# Editing a minibinder against a GspE N-terminal domain protein

A site that mixes charged, polar and hydrophobic side chains poses a chemical problem: a binder must cover the greasy surface while compensating the polar groups for the water it displaces. Such a site lies across the helices of this target, a type II secretion system protein GspE N-terminal domain-containing protein from Nitrosomonadales.

Target sequence: MAKDHTKNVRLSIASKAAEIIMEEGINDYQYAKKKAVRYLDLDASDILPSNDEIDKALINYRLIFTAEIDIDLVKILKTEALAIMAFFADFNPYFVTQIFEGLLPKYPIIQINLFSDNMKEIEYVLLNNNIPFATKDFNISEKRTKKQSVKKIPIILIERGSIPIELKIFEAHDQKINRKNLMNMRGLDFKQLSNFDPNSLLSDT

Starting design, a 75-residue minibinder: SAEEILRLVRAGDGRRAFLAFRRAYRRDEGLTPSDVRRSIAAAIRQIAAEKDEDRKEELEFALEGFYLVLQRLEK

Folding the sequences together gives this model.
């Protein structure tokens, strides 16, 4: 039996499970998997999708059946994110979003990760340019870990215009964490975002 | 159009195939279960041949979308 056949079956089970979850209002992935297998009349011989595969199918479901593609909003978000990233170019900015899969949140927020060993540098840039902002902390200590280093990640909030901006300030050595820690979201640097064509979400070819 | 979607799948372009498929479905461009099954078969073939993991994942995402719509159409 080819490996691709097994994966194909898992994708079909994940699709049915996602349909069950969304249309019946079920929050129990294990129940949805079992019901999907029963609905498809399949033998459950360890062909079941993982929870991550079901999460992907749920995103797919929303993109096809529920999400709205607002290309003008995508263009606005790209333009605003590039401006912020250019403004903070010295801090290795990354734009964190799912808009490149066409999944727009109900309340869009521009999230930018910045990296600096001295977060005051970023505050000074804002103050020197008369940009009002607020601050808050986000605890990344995630549980327990025995590493006693509980880290508070500073968040700078900028609410100019109609779209809120969140700057998350990581230490310079943490840049790889940003790429590893975002399930279902990708951080794009300036070049990657600049090269993204919003019209590709519509595909006129 | 169902033919454009199939062409993109056969070219191994899962991302464009998904976007064209979603557009055709949401605009009610007359996708039939037969059209979707053709794209499924082509996607399975392309996935089996694809060596680039990123392109394979894009094809798999498209294939999953084809399953979701086929299930809806065959209710």
């Amino acid at each position: 039996m080819a490996k691709d056949h097994t994966k194909n079956v898992r994708l079909s089970i994940a699709s049915k499970a996602a349909e069950i979850i969304m249309e019946e209002g079920i929050n129990d992935y294990q129940y949805a998997k079992k019901k999907a297998v029963r609905y498809l009349d399949l033998d459950a011989s360890d062909i079941l999708p993982s929870n991550d595969e079901i999460d992907k199918a749920l995103i797919n479901y929303r993109l096809i059946f529920t999400a709205e593609i607002d290309i003008d909003l995508v263009k606005i978000l790209k333009t605003e994110a590039l401006a912020i990233m250019a403004f903070f170019a010295d801090f290795n900015p990354y734009f964190v979003t799912q808009i490149f899969e066409g999944l727009l949140p109900k309340y869009p927020i521009i999230q930018i990760n910045l990296f600096s060993d001295n977060m005051k540098e970023i505050e000074y840039v804002l103050l020197n340019n008369n940009i009002p902002f607020a601050t808050k902390d986000f605890n990344i200590s995630e549980k327990r870990t025995k590493k006693q280093s509980v880290k508070k990640i500073p968040i700078i909030l900028i609410e100019r215009g109609s779209i809120p901006i969140e700057l998350k300030i990581f230490e310079a050595h943490d840049q790889k964490i940003n790429r590893k820690n975002l399930m279902n979201m990708r951080g794009l640097d300036f070049k990657q975002l600049s090269n993204f064509d919003p019209n590709s979400l519509l595909s006129d070819t | 159009s169902a033919e454009e979607i199939l062409r993109l799948v056969r070219a191994g372009d899962g991302r464009r195939a998904f976007l064209a498929f979603r557009r055709a479905y949401r605009r009610d461009e007359g996708l039939t279960p037969s059209d979707v099954r053709r794209s499924i078969a082509a996607a399975i073939r392309q996935i089996a041949a694809e060596k680039d993991e990123d392109r394979k994942e894009e094809l798999e995402f498209a294939l999953e979308g084809f399953y979701l719509v086929l299930q809806r159409l065959e209710k």

All structures and outcomes here are computed predictions, not measurements. Each candidate is made from the best design so far and compared with it. Target residues are labelled as such, and all others belong to the binder.

## Helix 4 and the neighbouring helices

The first candidate, E64Y+L68M, has a strongly negative predicted effect. On helix 4, E64 hydrogen-bonds to target N60, whereas tyrosine lies against it and bonds to the backbone of target E53. M68 keeps the leucine's neighbours. A ring may suit this polar spot poorly, but neither edit is isolated.

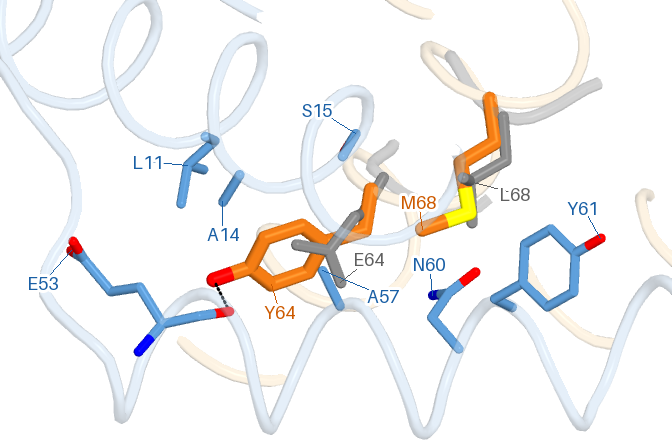
E64Y+L68M near target S15, E53 and N60, with old side chains in gray, new ones in orange and target residues in blue. Each close-up shows one of several predicted models, with close polar atoms joined by dashes; some don't hold up in repeat predictions, and the text doesn't count them.

With R22E+I44L, predicted affinity falls sharply. R22 on helix 2 rests against target I64 and I69, while the shorter glutamate only grazes target L63 and I64, and nearby R26 changes backbone partners. On helix 3, L44 still meets target N8. A carboxylate is plausibly a poor cover for hydrophobic side chains.

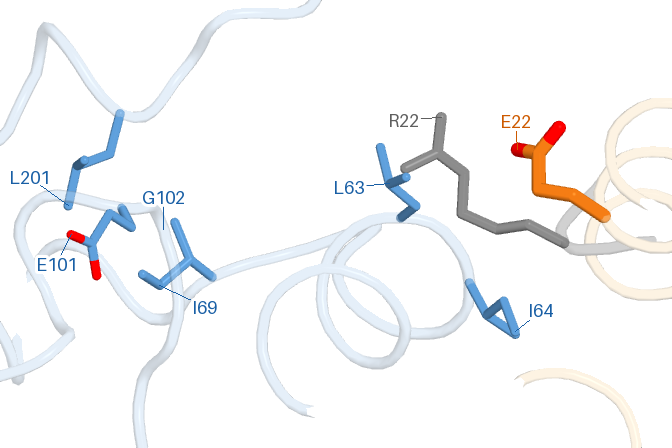
R22E beside target L63, I64 and I69.

R22K+E64H is expected to be a much weaker binder. Lysine keeps the positive charge and contacts target L63 and I64, but R26 loses its bond to the backbone of target A67. Histidine gains a hydrogen bond to target S15 and gives up the one to target N60. Either loss could contribute.

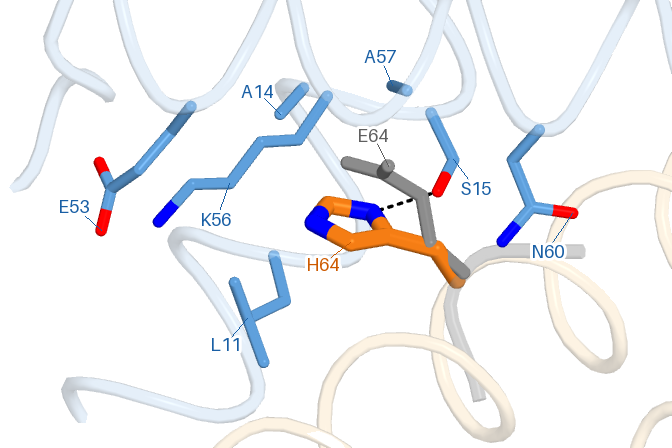
E64H among target L11, S15, A57 and N60.

For R22L+G65K, the predicted effect is large and negative. The binder cannot be placed reliably, so its new contacts are unknown. G65 sits at the edge of contact with target N60 and I64, where a lysine may lack room.

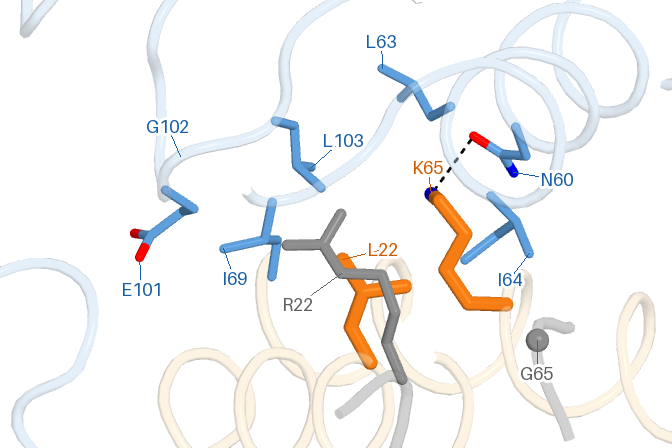
R22L+G65K with target N60, L63 and I64.

Q71F+R72P lowers predicted affinity. Phenylalanine keeps the glutamine's contacts with target S15 and K16 and adds target L40. Proline forfeits the arginine's salt bridge to target E23, hydrogen bond to target Y61 and contact with target F65. Lacking a backbone NH, it may also disturb the end of helix 4.

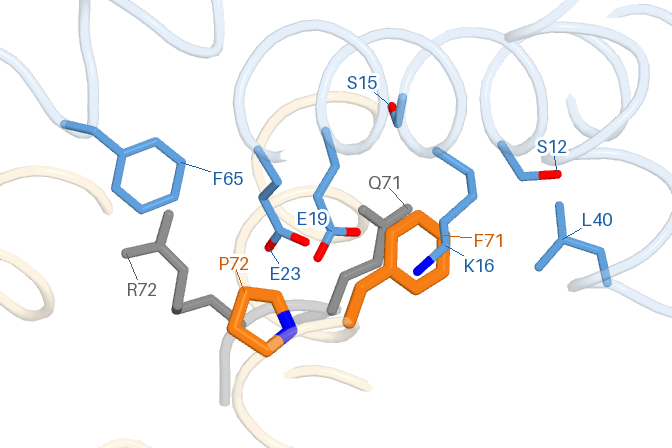
Q71F+R72P near target K16, E23, L40 and F65.

The candidate I44L+E64R is expected to bind more weakly. L44 preserves the contact with target N8, and R64 still hydrogen-bonds to target N60, so that bond alone is no guarantee. The arginine loses touch with target S15 and lies against target K56, possibly an unfavorable neighbour for a positive charge.

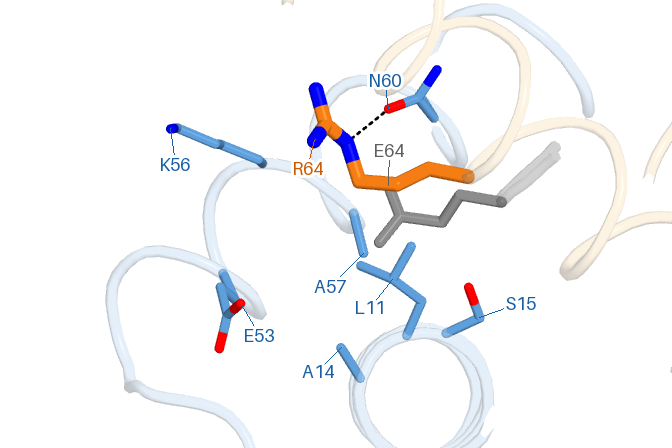
E64R beside target K56, A57 and N60.

Predicted affinity drops steeply with F61P+Y67E. No dependable model of the complex emerges. In the starting design, F61 covers target N60 and L63, and Y67 covers target L11 and S12. Removing both rings while putting proline inside helix 4 probably undermines this face.

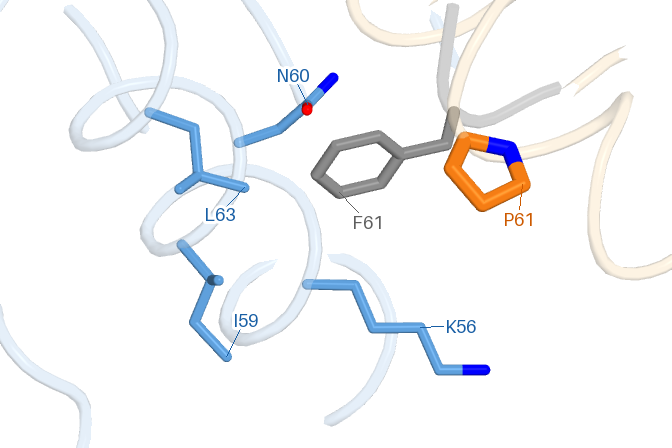
F61P with target I59, N60 and L63.

## The polar contacts along helix 4

The predicted effect of Q71R+K75R is positive. Where glutamine simply rests against target S15 and K16, R71 adds hydrogen bonds to the side chain and backbone of target S15 and a salt bridge to target E19. These may outweigh the like charge of target K16 nearby. At the chain's end, R75 retains the lysine's salt bridges to target E19 and E23. The edits are not tested separately, and both are carried forward.

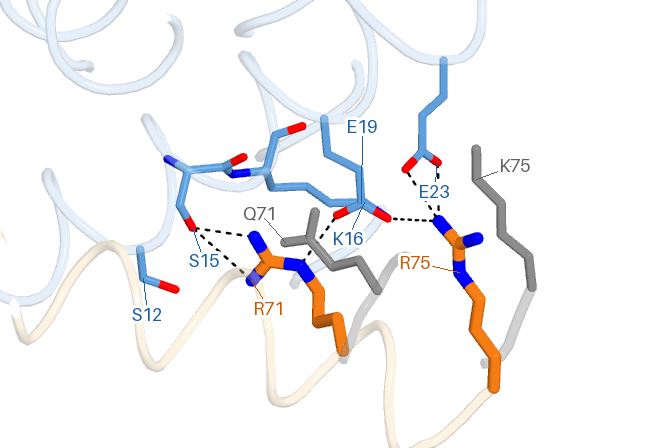
Q71R+K75R near target S15, K16, E19 and E23.

With E60Q+E64Q, predicted affinity rises. Q60 stays against target K7 and L11 but gives up the salt bridge to that lysine. Q64 keeps the hydrogen bond to target N60 and adds one to the backbone of target L11. An amide can donate hydrogen bonds as a carboxylate cannot, which may explain the gain. Both edits join Q71R+K75R in the best design so far.

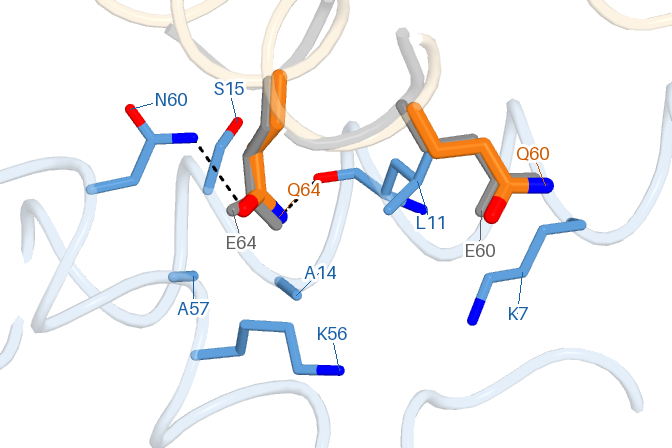
E60Q+E64Q among target K7, L11, S15 and N60.

Q60E+R71K has a strongly negative predicted effect. Glutamate restores the salt bridge to target K7, but K71 only brushes target E19 and L40, without the arginine's hydrogen bonds or salt bridge. Lysine's single amino group seems unable to replace the broad guanidinium, although the reversion at 60 may also matter.

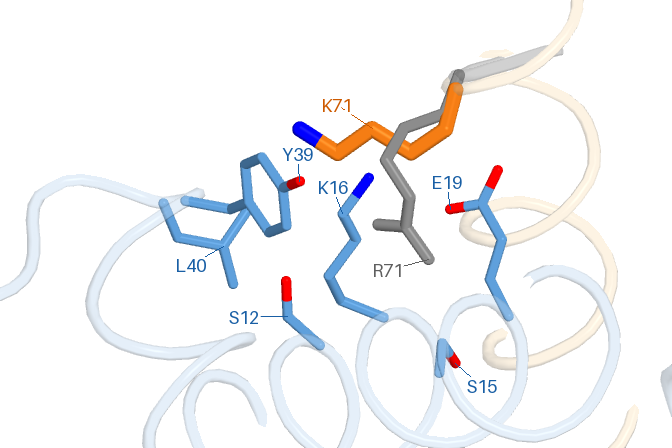
R71K near target S15, E19 and L40.

## Helix 2 and its partners on helix 4

R22M+Q64M is expected to bind far more weakly. In the best design so far, R22 touches target L63 and I64, while M22 keeps only the former. M64 cannot reproduce the amide's bonds to target L11 and N60, and L68 also loses contacts. Similar size without polarity appears insufficient at 64.

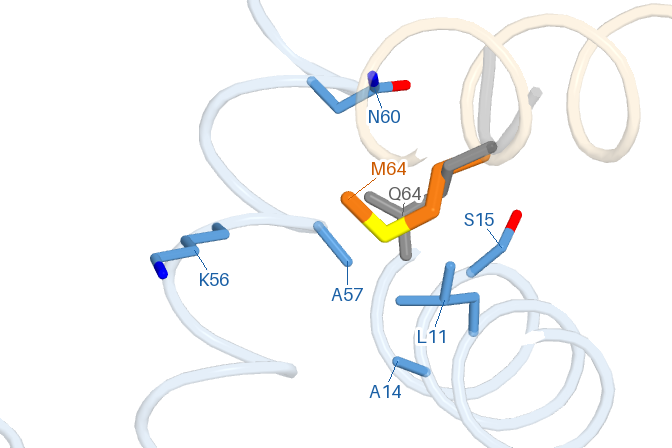
Q64M among target L11, K56, A57 and N60.

For R26Y+Q60L, predicted affinity falls a long way. The edits replace the arginine bonded to the backbone of target A67 and the glutamine beside target K7 and L11. The resulting placement is too uncertain for contacts to explain the outcome.

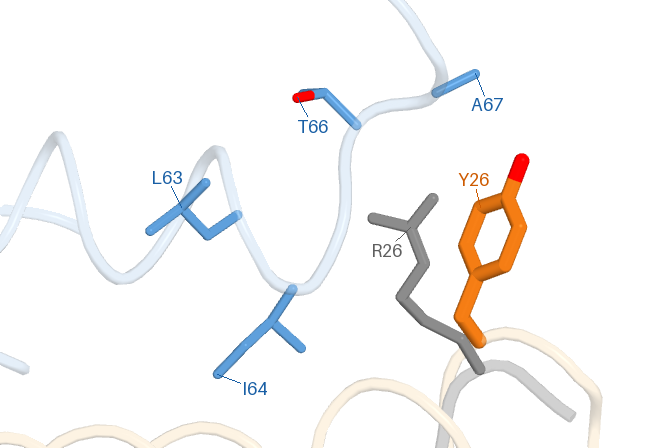
R26Y beside target I64, T66 and A67.

Y25F+R71K gives a much weaker predicted binder. F25 preserves the tyrosine's contacts with target I64 and F65. K71 touches only target K16, losing the bonds to target S15 and E19, and Q64 loses its bond to target N60. This again suggests a need for arginine at 71, without excluding a role for the tyrosine hydroxyl.

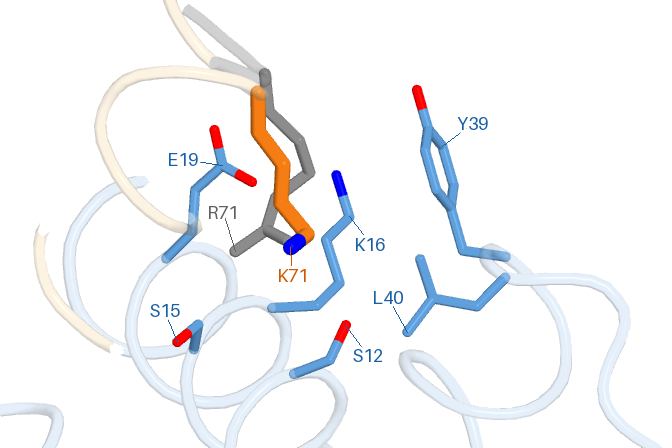
R71K with target S15, K16 and E19.

The predicted effect of R22N+Q60F is strongly negative. Asparagine exchanges the arginine's packing for a bond to the backbone of target L63. F60 extends its reach to target D4 and N8, but Q64 parts from target S15 and A57. The ring's added contacts may come at the expense of the central fit.

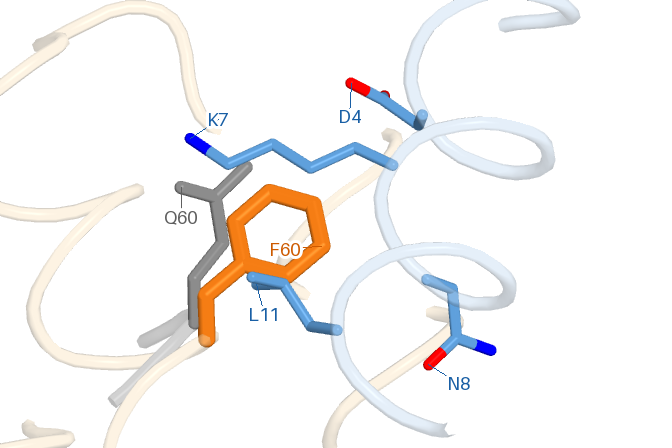
Q60F among target D4, K7, N8 and L11.

R22M+R26A sharply reduces predicted affinity. M22 leaves target I64 and meets target L103, while alanine loses the bond to target A67 and finds no lasting partner. Q64 also loses its bond to target N60, suggesting that the helix 2 arginines help to seat helix 4.

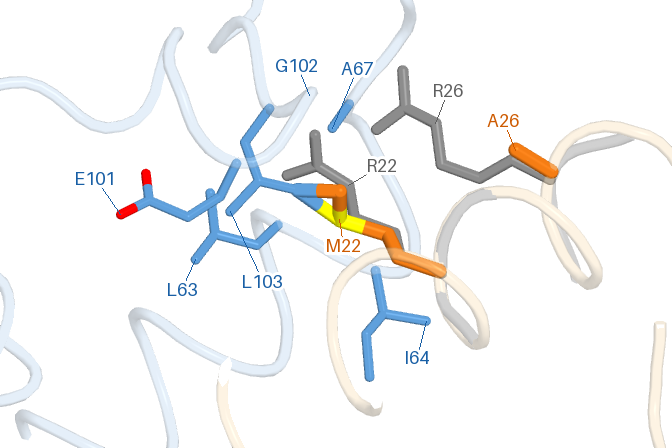
R22M+R26A near target L63, I64, A67 and L103, with the old binder laid onto the new pose.

L68S+R75F is expected to be a far weaker binder. Leucine spans target S15, N60, Y61 and F65, of which serine reaches only the last. F75 trades the salt bridges to target E19 and E23 for a glancing contact with target Y39. Both lost packing and lost charge pairing probably contribute.

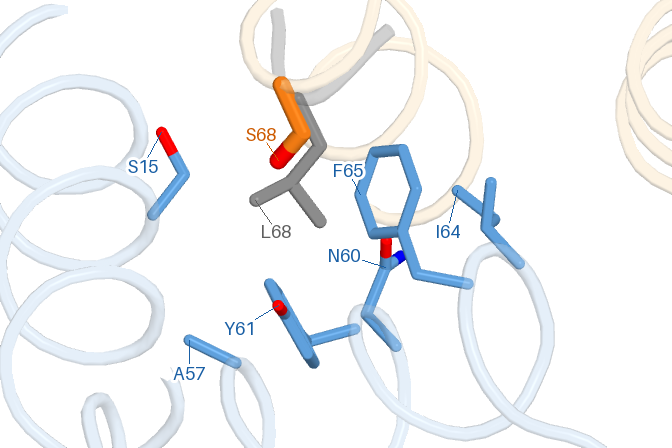
L68S among target S15, N60, Y61 and F65.

With R22L+Y25K, predicted affinity falls greatly. Leucine still meets target L63 and I64, but K25 holds only target F65, losing the ring's contact with target I64. The binder shifts, and Q60 and Q64 shed contacts. A flexible, charged side chain likely covers this hydrophobic patch less well than a ring.

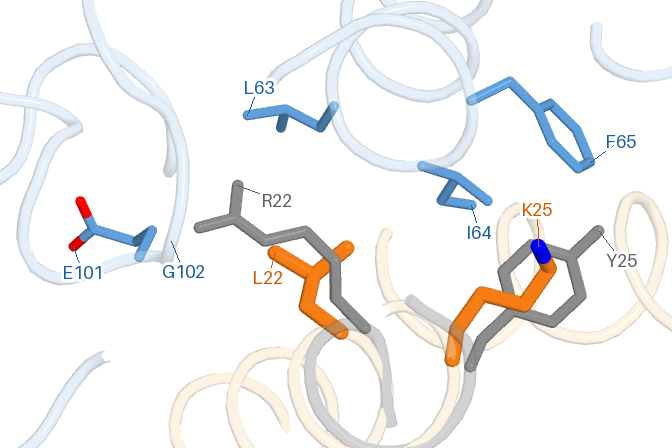
R22L+Y25K near target L63, I64 and F65, with the old binder laid onto the new pose.

## The whole interface

The best design overall carries E60Q+E64Q+Q71R+K75R. It is expected to be a stronger binder than the starting design, and its interface is modelled with confidence.

Final sequence: SAEEILRLVRAGDGRRAFLAFRRAYRRDEGLTPSDVRRSIAAAIRQIAAEKDEDRKEELQFALQGFYLVLRRLER

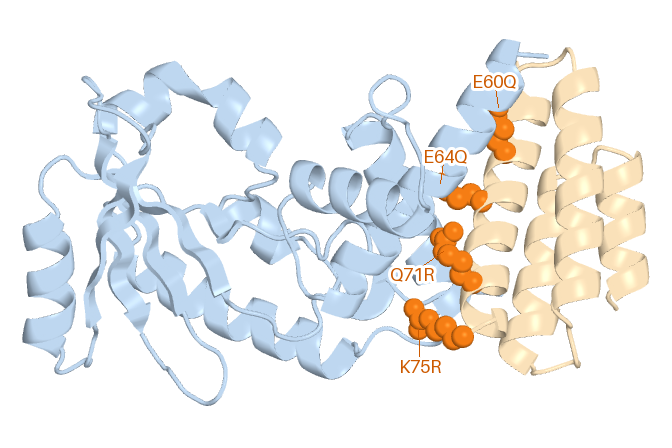
The final complex, with the target in pale blue, the binder in pale orange and side chains that differ from the start as orange spheres.

Because every candidate pairs two edits, preferences at single positions remain inferences. Along helix 4, the predictions favor glutamines at 60 and 64, the latter linking target L11 and N60, and a hydrophobic face of F61, Y67, L68 and V69. They favor arginines at 71, 72 and 75 opposite target E19 and E23, with R71 also bonding to target S15. On helix 2, they favor keeping the rings at 18 and 25 and the long R22 side chain over target L63, I64 and F65, with R26 reaching the adjoining loop's backbone.

The predictions disfavor candidates that replace R22 or R26, put lysine at 25, 65 or 71, shrink L68 to serine or introduce proline into helix 4. They also disfavor hydrophobic replacements at 60 and a ring, arginine or methionine at 64, positions where this target appears best served by neutral amides.